A tyrosine on a helix lies at the heart of this site on the DUF2007 domain-containing protein from Desulfurococcales. Beside it runs a strand rich in phenylalanine, followed by a loop, and the binder modelled against this surface is a nanobody of 125 residues. All structures and outcomes here are computed predictions, plausible but unconfirmed by experiment.

Target sequence: MIGRITGSTITLQEAMNYWDLRSVLEVLNPLLVEHGYEPVFFFEGTPVLGQGGFSVIIKLSKELAPSDRRLVKRILEANGFKVVEEDQR

Starting nanobody: EVQLVESGGGLVQPGGSLRLSCAASGVTSSTYIMGWFRQAPGKGREFVATHYVRGNTDRTNYADSVKGRFTISRDNAGNSVYLQMNSLRAEDTAVYYCLFNEFPGGLFSLDNEYWGQGTQVTVSS

Co-folded model of the target and the binder:
């Protein structure tokens, strides 16, 4: 499972089933809401890289602050996601 | 509001078969997931099978422990999902739960997630 963080977007990919995505979103959503990011989640059930996984795109109202980005990364890693951070450099 | 009704559980001998049904009412989206989860005594709920629908396109996913023995399907006219369980084993004994979630416009929310009450499956000689 892959988590991509690009400024104001978090993409979760290659989840084996709905439950893996649901479990991590149950933790992330209240955190992102509390920190004022107004998250919107989009579900993609079509196959992505690797075996026919599920994906979620999380759109935020603003870019993750550095401390929040580190916290999100830790949560994703604790939930079995390999984190890829994509900056414009 | 979505409501889910499971049926088809029961007592069966090892090697036997059962067919579970889950009927959803109140569904408003053409994009959704229905599926089956189970909970054995003393364990947490585990994934069994899901059926993802987007218009006329669908995809199925199975837990490794049930591949080749269980088949998820849906009915063409309604929002019902079925789990055909063949070659049943003692370790398949559990309460089986139907899950449903809708994705209107592709949006995902836990507020659209619904669970059935569960149906008992017992595999015993």
């Amino acid at each position: 499972m892959i988590g991509r963080i690009t400024g104001s977007t978090i993409t979760l990919q290659e989840a084996m089933n709905y439950w893996d995505l649901r479990s991590v979103l149950e933790v992330l959503n209240p955190l992102l809401v509390e920190h004022g990011y107004e998250p919107v989640f989009f579900f993609e059930g079509t196959p992505v890289l690797g075996q026919g996984g599920f994906s979620v795109i999380i759109k935020l109202s603003k870019e993750l602050a550095p401390s929040d980005r580190r916290l999100v990364k830790r949560i994703l890693e604790a939930n079995g996601f390999k984190v890829v951070e994509e900056d414009q450099r | 509001e979505v409501q889910l009704v499971e049926s088809g559980g029961g007592l069966v001998q090892p090697g036997g078969s059962l067919r579970l049904s889950c009927a959803a009412s109140g569904v408003t989206s053409s994009t959704y997931i229905m599926g089956w989860f189970r909970q054995a005594p003393g364990k947490g709920r585990e994934f069994v099978a899901t059926h993802y629908v987007r218009g006329n396109t669908d995809r199925t996913n199975y837990a490794d422990s049930v591949k080749g023995r269980f088949t998820i399907s849906r009915d063409n006219a309604g929002n019902s999902v079925y789990l055909q369980m063949n070659s049943l084993r003692a370790e398949d004994t559990a309460v089986y739960y139907c899950l449903f979630n809708e994705f209107p416009g592709g949006l995902f929310s836990l507020d659209n997630e619904y669970w059935g009450q569960g149906t008992q499956v017992t595999v015993s000689s």

Residues are numbered sequentially along each chain, not by an antibody scheme. Each mutant is made from the best design so far, called the reference, and compared with it.

The binder's Tyr52, in CDR2, rests against the target's Phe43, Gly45 and Phe54. Is predicted binding enhanced by glutamate in place of Tyr52?

Result: No, diminished. The mutant has no reliable pose, so its contacts are unknown. A charged carboxylate is probably a poor substitute for a ring beside two phenylalanines.

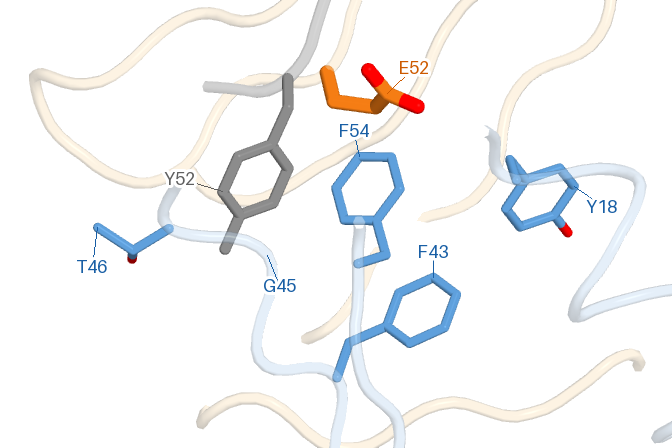
Glutamate (orange, the new side chain) in place of Tyr52 (gray, the old one), with target residues in blue, including Phe43, Gly45 and Phe54. Dashes in these pictures mark polar contacts in a single prediction; the text goes by what most predictions agree on, which may be fewer bonds.

In CDR3, the binder's Phe108 nestles among the target's Tyr18, Leu25, Phe41 and Phe43, and forms a backbone hydrogen bond with Phe41. What is the expected net effect on binding of glycine in place of Phe108?

Result: A large net loss is predicted, and the mutant cannot be placed with confidence. Removing the side chain presumably leaves a hydrophobic hollow empty, and glycine may also make the loop floppier.

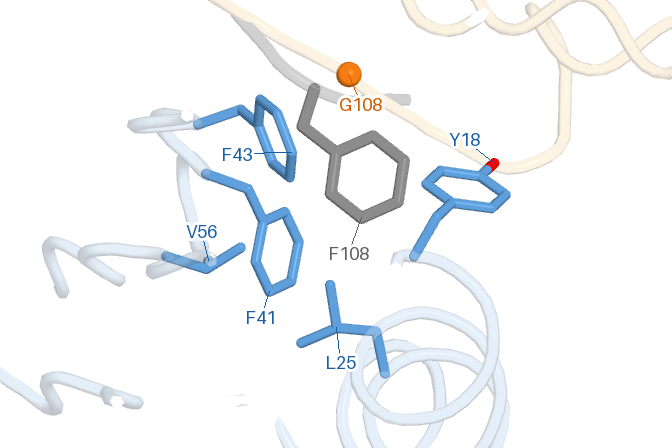
Glycine in place of Phe108, laid onto the reference's pose, with the target's Tyr18, Leu25, Phe41 and Phe43.

The neighbouring binder residue, Leu107, lies against Phe42 on the target's strand. Would aspartate in place of Leu107 tighten or loosen the modelled grip?

Result: Loosen it greatly, according to the prediction. No dependable pose emerges. The likely reason is that aspartate is costly to strip of water and offers the phenyl ring little nonpolar surface in return.

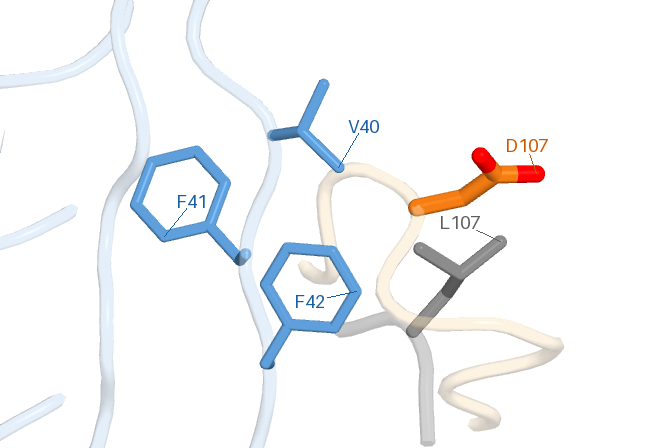
Aspartate in place of Leu107, with the target's Val40, Phe41 and Phe42.

Asn101, in the binder's CDR3, forms a hydrogen bond with the target's central tyrosine, Tyr18. How does a mutant with tyrosine in place of Asn101 compare with the reference?

Result: It probably underperforms the reference by a wide margin. Its pose is uncertain, but a bulky, rigid ring may be unable to fit where the small amide meets Tyr18.

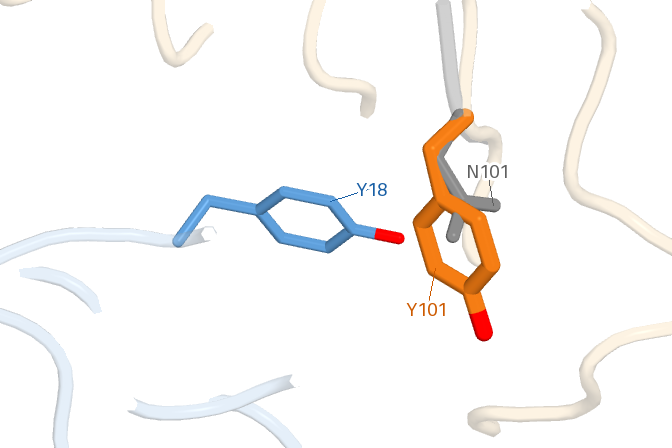
Tyrosine in place of Asn101, with the target's Tyr18.

Is predicted binding enhanced by asparagine in place of Tyr52, the binder residue that touches the target's Phe43, Gly45 and Phe54?

Result: No, diminished. There is no trustworthy pose to inspect. Since neutral asparagine does poorly as well as glutamate, the missing ring seems a better explanation than charge alone.

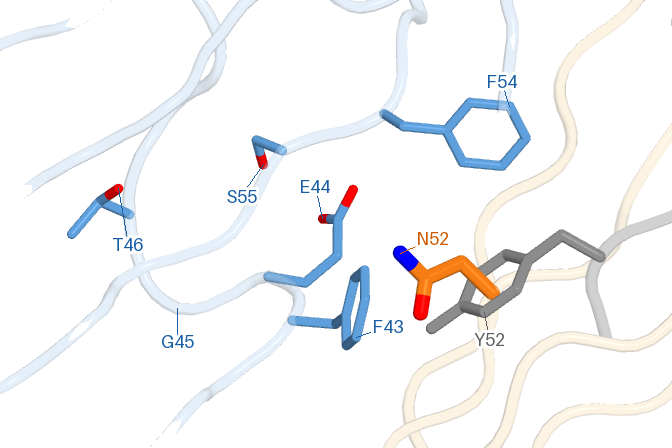
Asparagine in place of Tyr52, with the target's Phe43, Glu44, Gly45 and Phe54.

The binder's Phe103, in CDR3, sits against the rings of the target's Tyr18 and Phe43. What is the net effect on computed binding of tyrosine in place of Phe103?

Result: A net loss in computed binding. The mutant's placement is unresolved. The only addition is a hydroxyl, which may crowd the aromatic cluster or be buried without a hydrogen-bond partner.

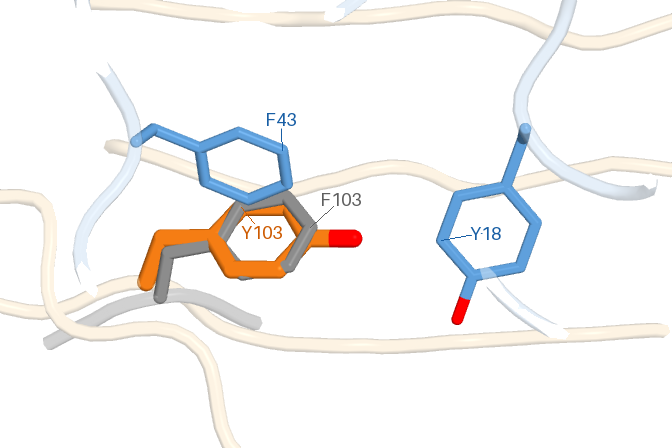
Tyrosine in place of Phe103, with the target's Tyr18 and Phe43.

Leu110, further along the binder's CDR3, leans on Arg22 and Glu26 of the target's helix. Would glutamine in place of Leu110 be expected to tighten or loosen the grip?

Result: Loosen it, with a large predicted drop and no reliable pose. Although arginine and glutamate have charged tips, their stems are hydrocarbon. Leucine probably covers those stems better than a polar amide can.

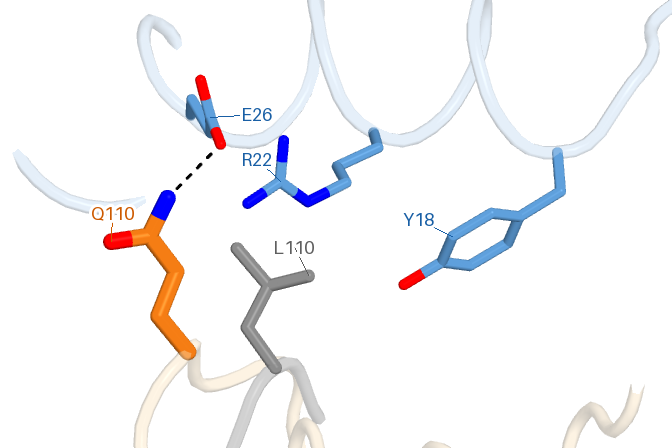
Glutamine in place of Leu110, with the target's Tyr18, Arg22 and Glu26.

Aspartate in place of Asn101 puts a carboxylate where the binder's amide bonds to the target's Tyr18. How does this mutant fare against the reference?

Result: It probably underperforms the reference, and its contacts cannot be read with confidence. The two side chains are nearly the same shape, so the cost plausibly comes from the added charge or the loss of a hydrogen-bond donor.

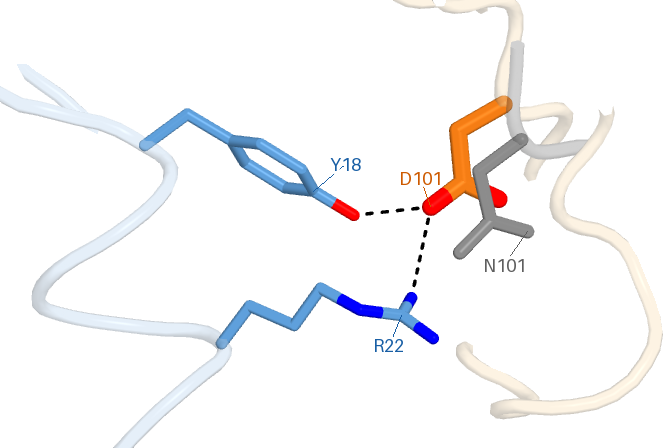
Aspartate in place of Asn101, with the target's Tyr18 and Arg22.

Phenylalanine in place of Tyr52 removes the hydroxyl from the binder side chain that meets the target's Phe43, Gly45 and Phe54. Is modelled binding enhanced?

Result: No, essentially unaltered, and the reference keeps Tyr52. The new ring still touches Phe43 and Phe54, though no longer Gly45. Together with the glutamate and asparagine mutants, this suggests that the ring matters and the hydroxyl is dispensable.

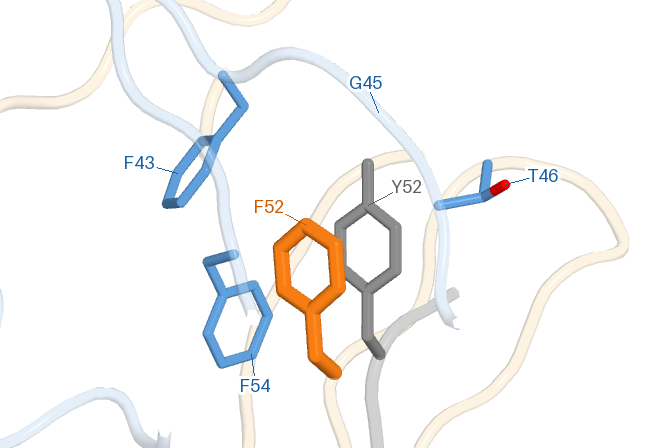
Phenylalanine in place of Tyr52, with the target's Phe43, Gly45 and Phe54.

What is the predicted net effect on binding of phenylalanine in place of Leu110, the binder residue lying on the target's Arg22 and Glu26?

Result: A large net gain is predicted, and this mutant becomes the reference. Phe110 keeps both contacts and also reaches the target's Leu25 and Asn29, while elsewhere the binder's Arg59 loses touch with the target's Gly52. The broad ring probably covers more of the helix face, a nonpolar role that also fits the poor showing of glutamine.

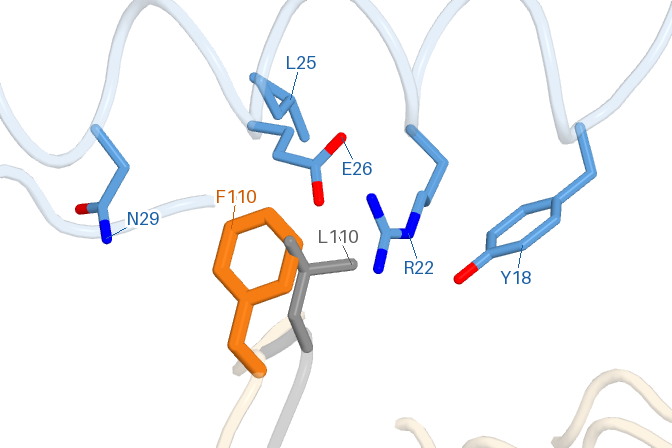
Phenylalanine in place of Leu110, with the target's Arg22, Leu25, Glu26 and Asn29.

In the reference, which now carries Phe110, Asn101 still hydrogen-bonds to the target's Tyr18. Would glutamine in place of Asn101 tighten or loosen the modelled grip?

Result: Tighten it, by prediction, and the edit is carried forward. Gln101 retains the hydrogen bond and now also presses against Tyr18, although the binder's Asn61 no longer touches the target's Phe54. An extra methylene seems to improve the fit while preserving the neutral amide that tyrosine and aspartate lack.

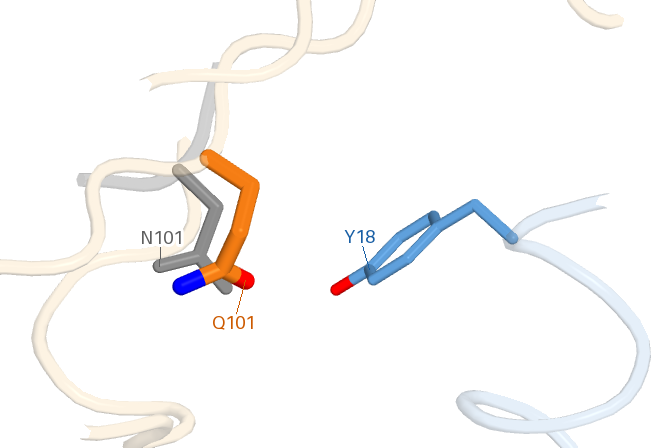
Glutamine in place of Asn101, with the target's Tyr18.

The binder's Asn56, in CDR2, makes no lasting contact with the target. How does serine in place of Asn56 compare with the reference bearing Gln101 and Phe110?

Result: It probably matches the reference, and the edit is not kept. Serine does not engage the target either, which likely explains the tie. The binder's Arg59 loses its hydrogen bond to the backbone of the target's Gly53 at no evident cost.

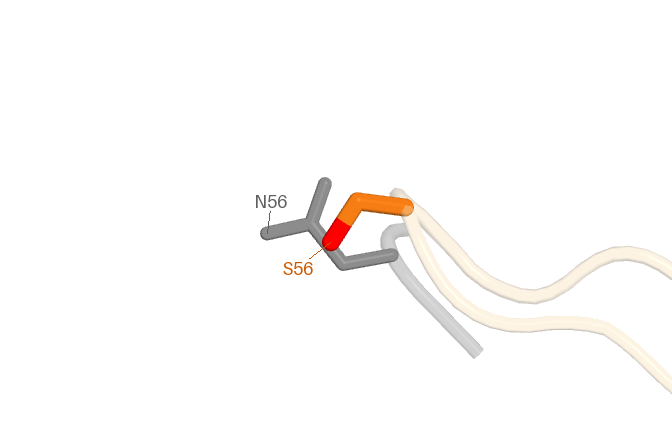
Serine in place of Asn56, with no target residue near enough to be drawn.

The binder's Leu107 still rests on the target's Phe42. With Gln101 and Phe110 present, is predicted binding enhanced by aspartate in place of Leu107?

Result: No, greatly diminished. Asp107 only grazes Phe41 and Phe42. Contacts also shift in the binder's CDR2, where Tyr52 and Arg59 gain hydrogen bonds to the target's backbone at Gly45 and Thr46 respectively, and Thr57 meets the target's Pro47. Meanwhile, the bonds from the binder's Arg54 to the target's Thr46 and from Arg59 to the target's Gly53 disappear. Aspartate does badly in both backgrounds, suggesting that gains elsewhere cannot make up for uncovering Phe42.

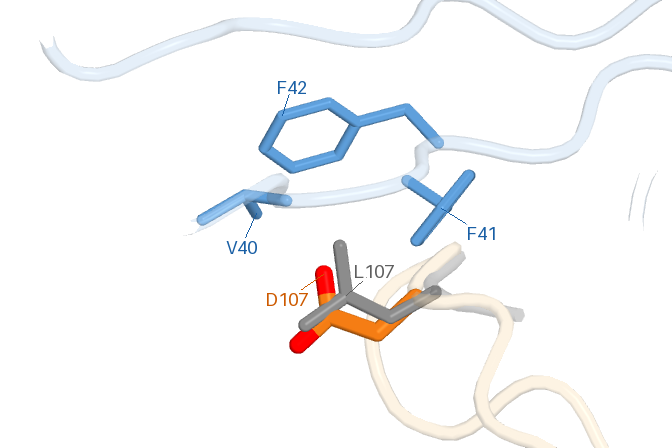
Aspartate in place of Leu107 in the updated reference, with the target's Val40, Phe41 and Phe42.

Phenylalanine in place of Leu107 sets a ring where the binder's branched side chain meets the target's Phe42. What net effect on binding is expected?

Result: A net loss is expected. Phe107 touches Phe42 and adds the target's Val40, but the binder's Arg54 and Arg59 lose their respective hydrogen bonds to the target's Thr46 and Gly53. Leucine's shape may simply fit better, though the contacts do not clearly explain the loss.

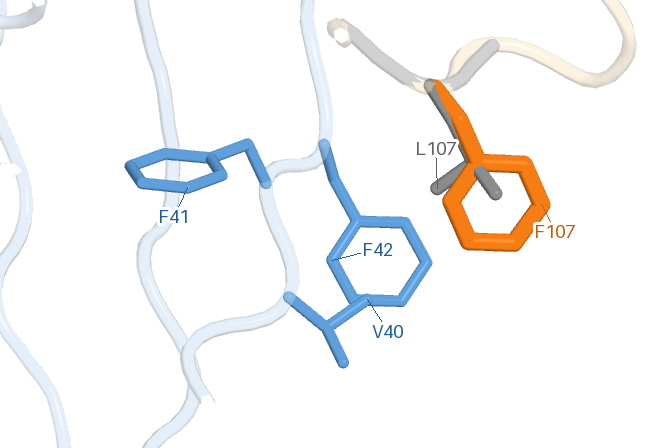
Phenylalanine in place of Leu107, with the target's Val40, Phe41 and Phe42.

Asp58, in the binder's CDR2, has no consistent partner on the target. How does glycine in place of Asp58 measure up to the reference?

Result: It probably matches the reference, so Asp58 stays. Gly58 finds no steady partner either. The same Arg54 and Arg59 hydrogen bonds vanish as in the Phe107 mutant, which suggests that they contribute little and are unlikely to account for that mutant's decline by themselves.

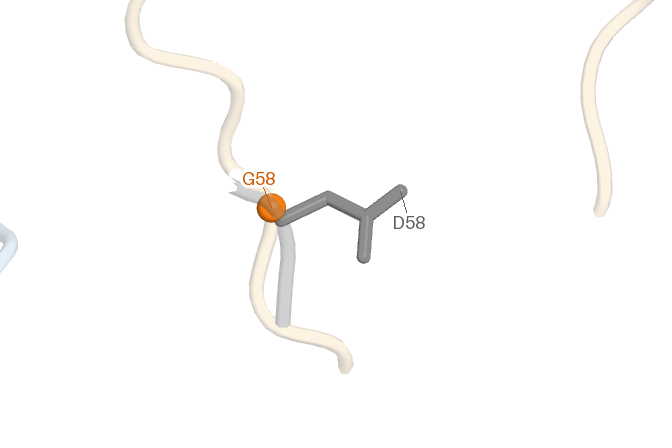
Glycine in place of Asp58, with no target residue close enough to be shown.

In the reference, the binder's Phe108 contacts the target's Tyr18, Leu25 and Phe41, and pairs its backbone with that of Phe41. Would valine in place of Phe108 tighten or loosen the computed grip?

Result: Loosen it, and the computed loss is large. Val108 keeps the backbone bond and touches the target's Phe41 and Phe43, but not Tyr18 or Leu25. Elsewhere, the binder's Tyr52 gains contact with the target's Pro47, the binder's Phe47 parts from the target's Trp19, and Arg54 loses its salt bridge to the target's Glu44 and its bond to Thr46. Like glycine, valine is probably too short to span the gap from strand to helix.

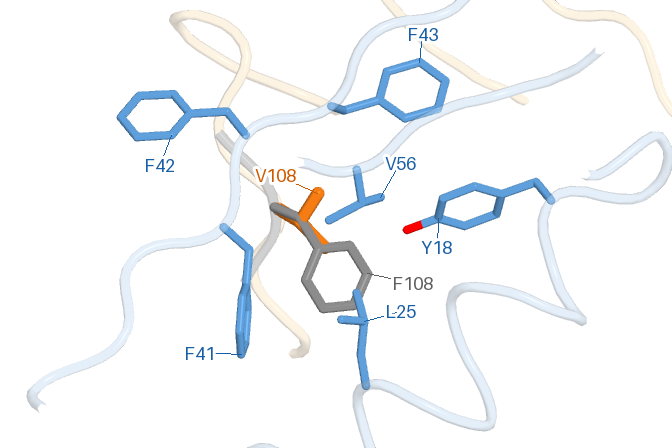
Valine in place of Phe108, with the target's Tyr18, Leu25, Phe41 and Phe43.

The best design overall carries glutamine in place of Asn101 and phenylalanine in place of Leu110. It is predicted to be far better than the starting nanobody, and its interface is modelled with confidence.

Final nanobody: EVQLVESGGGLVQPGGSLRLSCAASGVTSSTYIMGWFRQAPGKGREFVATHYVRGNTDRTNYADSVKGRFTISRDNAGNSVYLQMNSLRAEDTAVYYCLFQEFPGGLFSFDNEYWGQGTQVTVSS

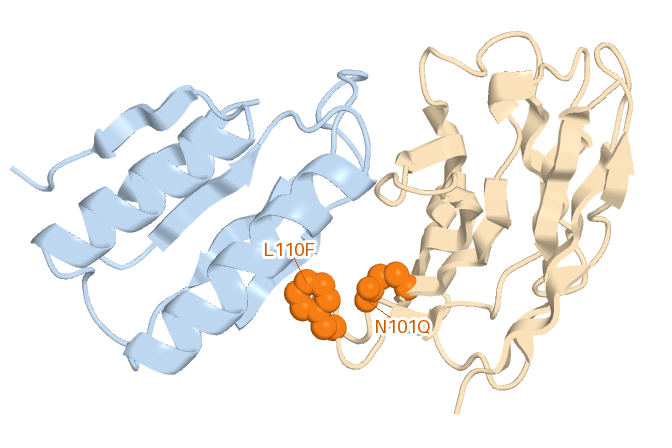
The whole final complex, with the target in pale blue, the binder in pale orange, and the binder's Gln101 and Phe110 side chains as orange spheres.

Against this target, the predictions favor a binder whose CDR3 lays well-fitted nonpolar side chains across the helix and the adjacent strand. Among the residues tried, that means phenylalanine at binder position 108 to bridge the target's Tyr18, Leu25 and Phe41, phenylalanine at 110 to cover the helix from Arg22 to Asn29, and leucine at 107 against Phe42. Around the target's Tyr18, they favor a neutral amide at binder position 101, preferably glutamine, and phenylalanine over tyrosine at 103. In CDR2, either tyrosine or phenylalanine at 52 suits the target's Phe43 and Phe54, while the edits at 56 and 58 make little difference.

The modelled interface also includes salt bridges from the binder's Arg54 and Glu113 to the target's Glu44 and Arg22 respectively, a backbone bond from the binder's Gly106 to the target's Phe43, and framework aromatics around the target's Trp19, though no edit tests these directly. The predictions disfavor a negative charge at binder position 52, 101 or 107, a polar amide at 52 or 110, a small side chain at 108, and a bulky ring at 101 or 107.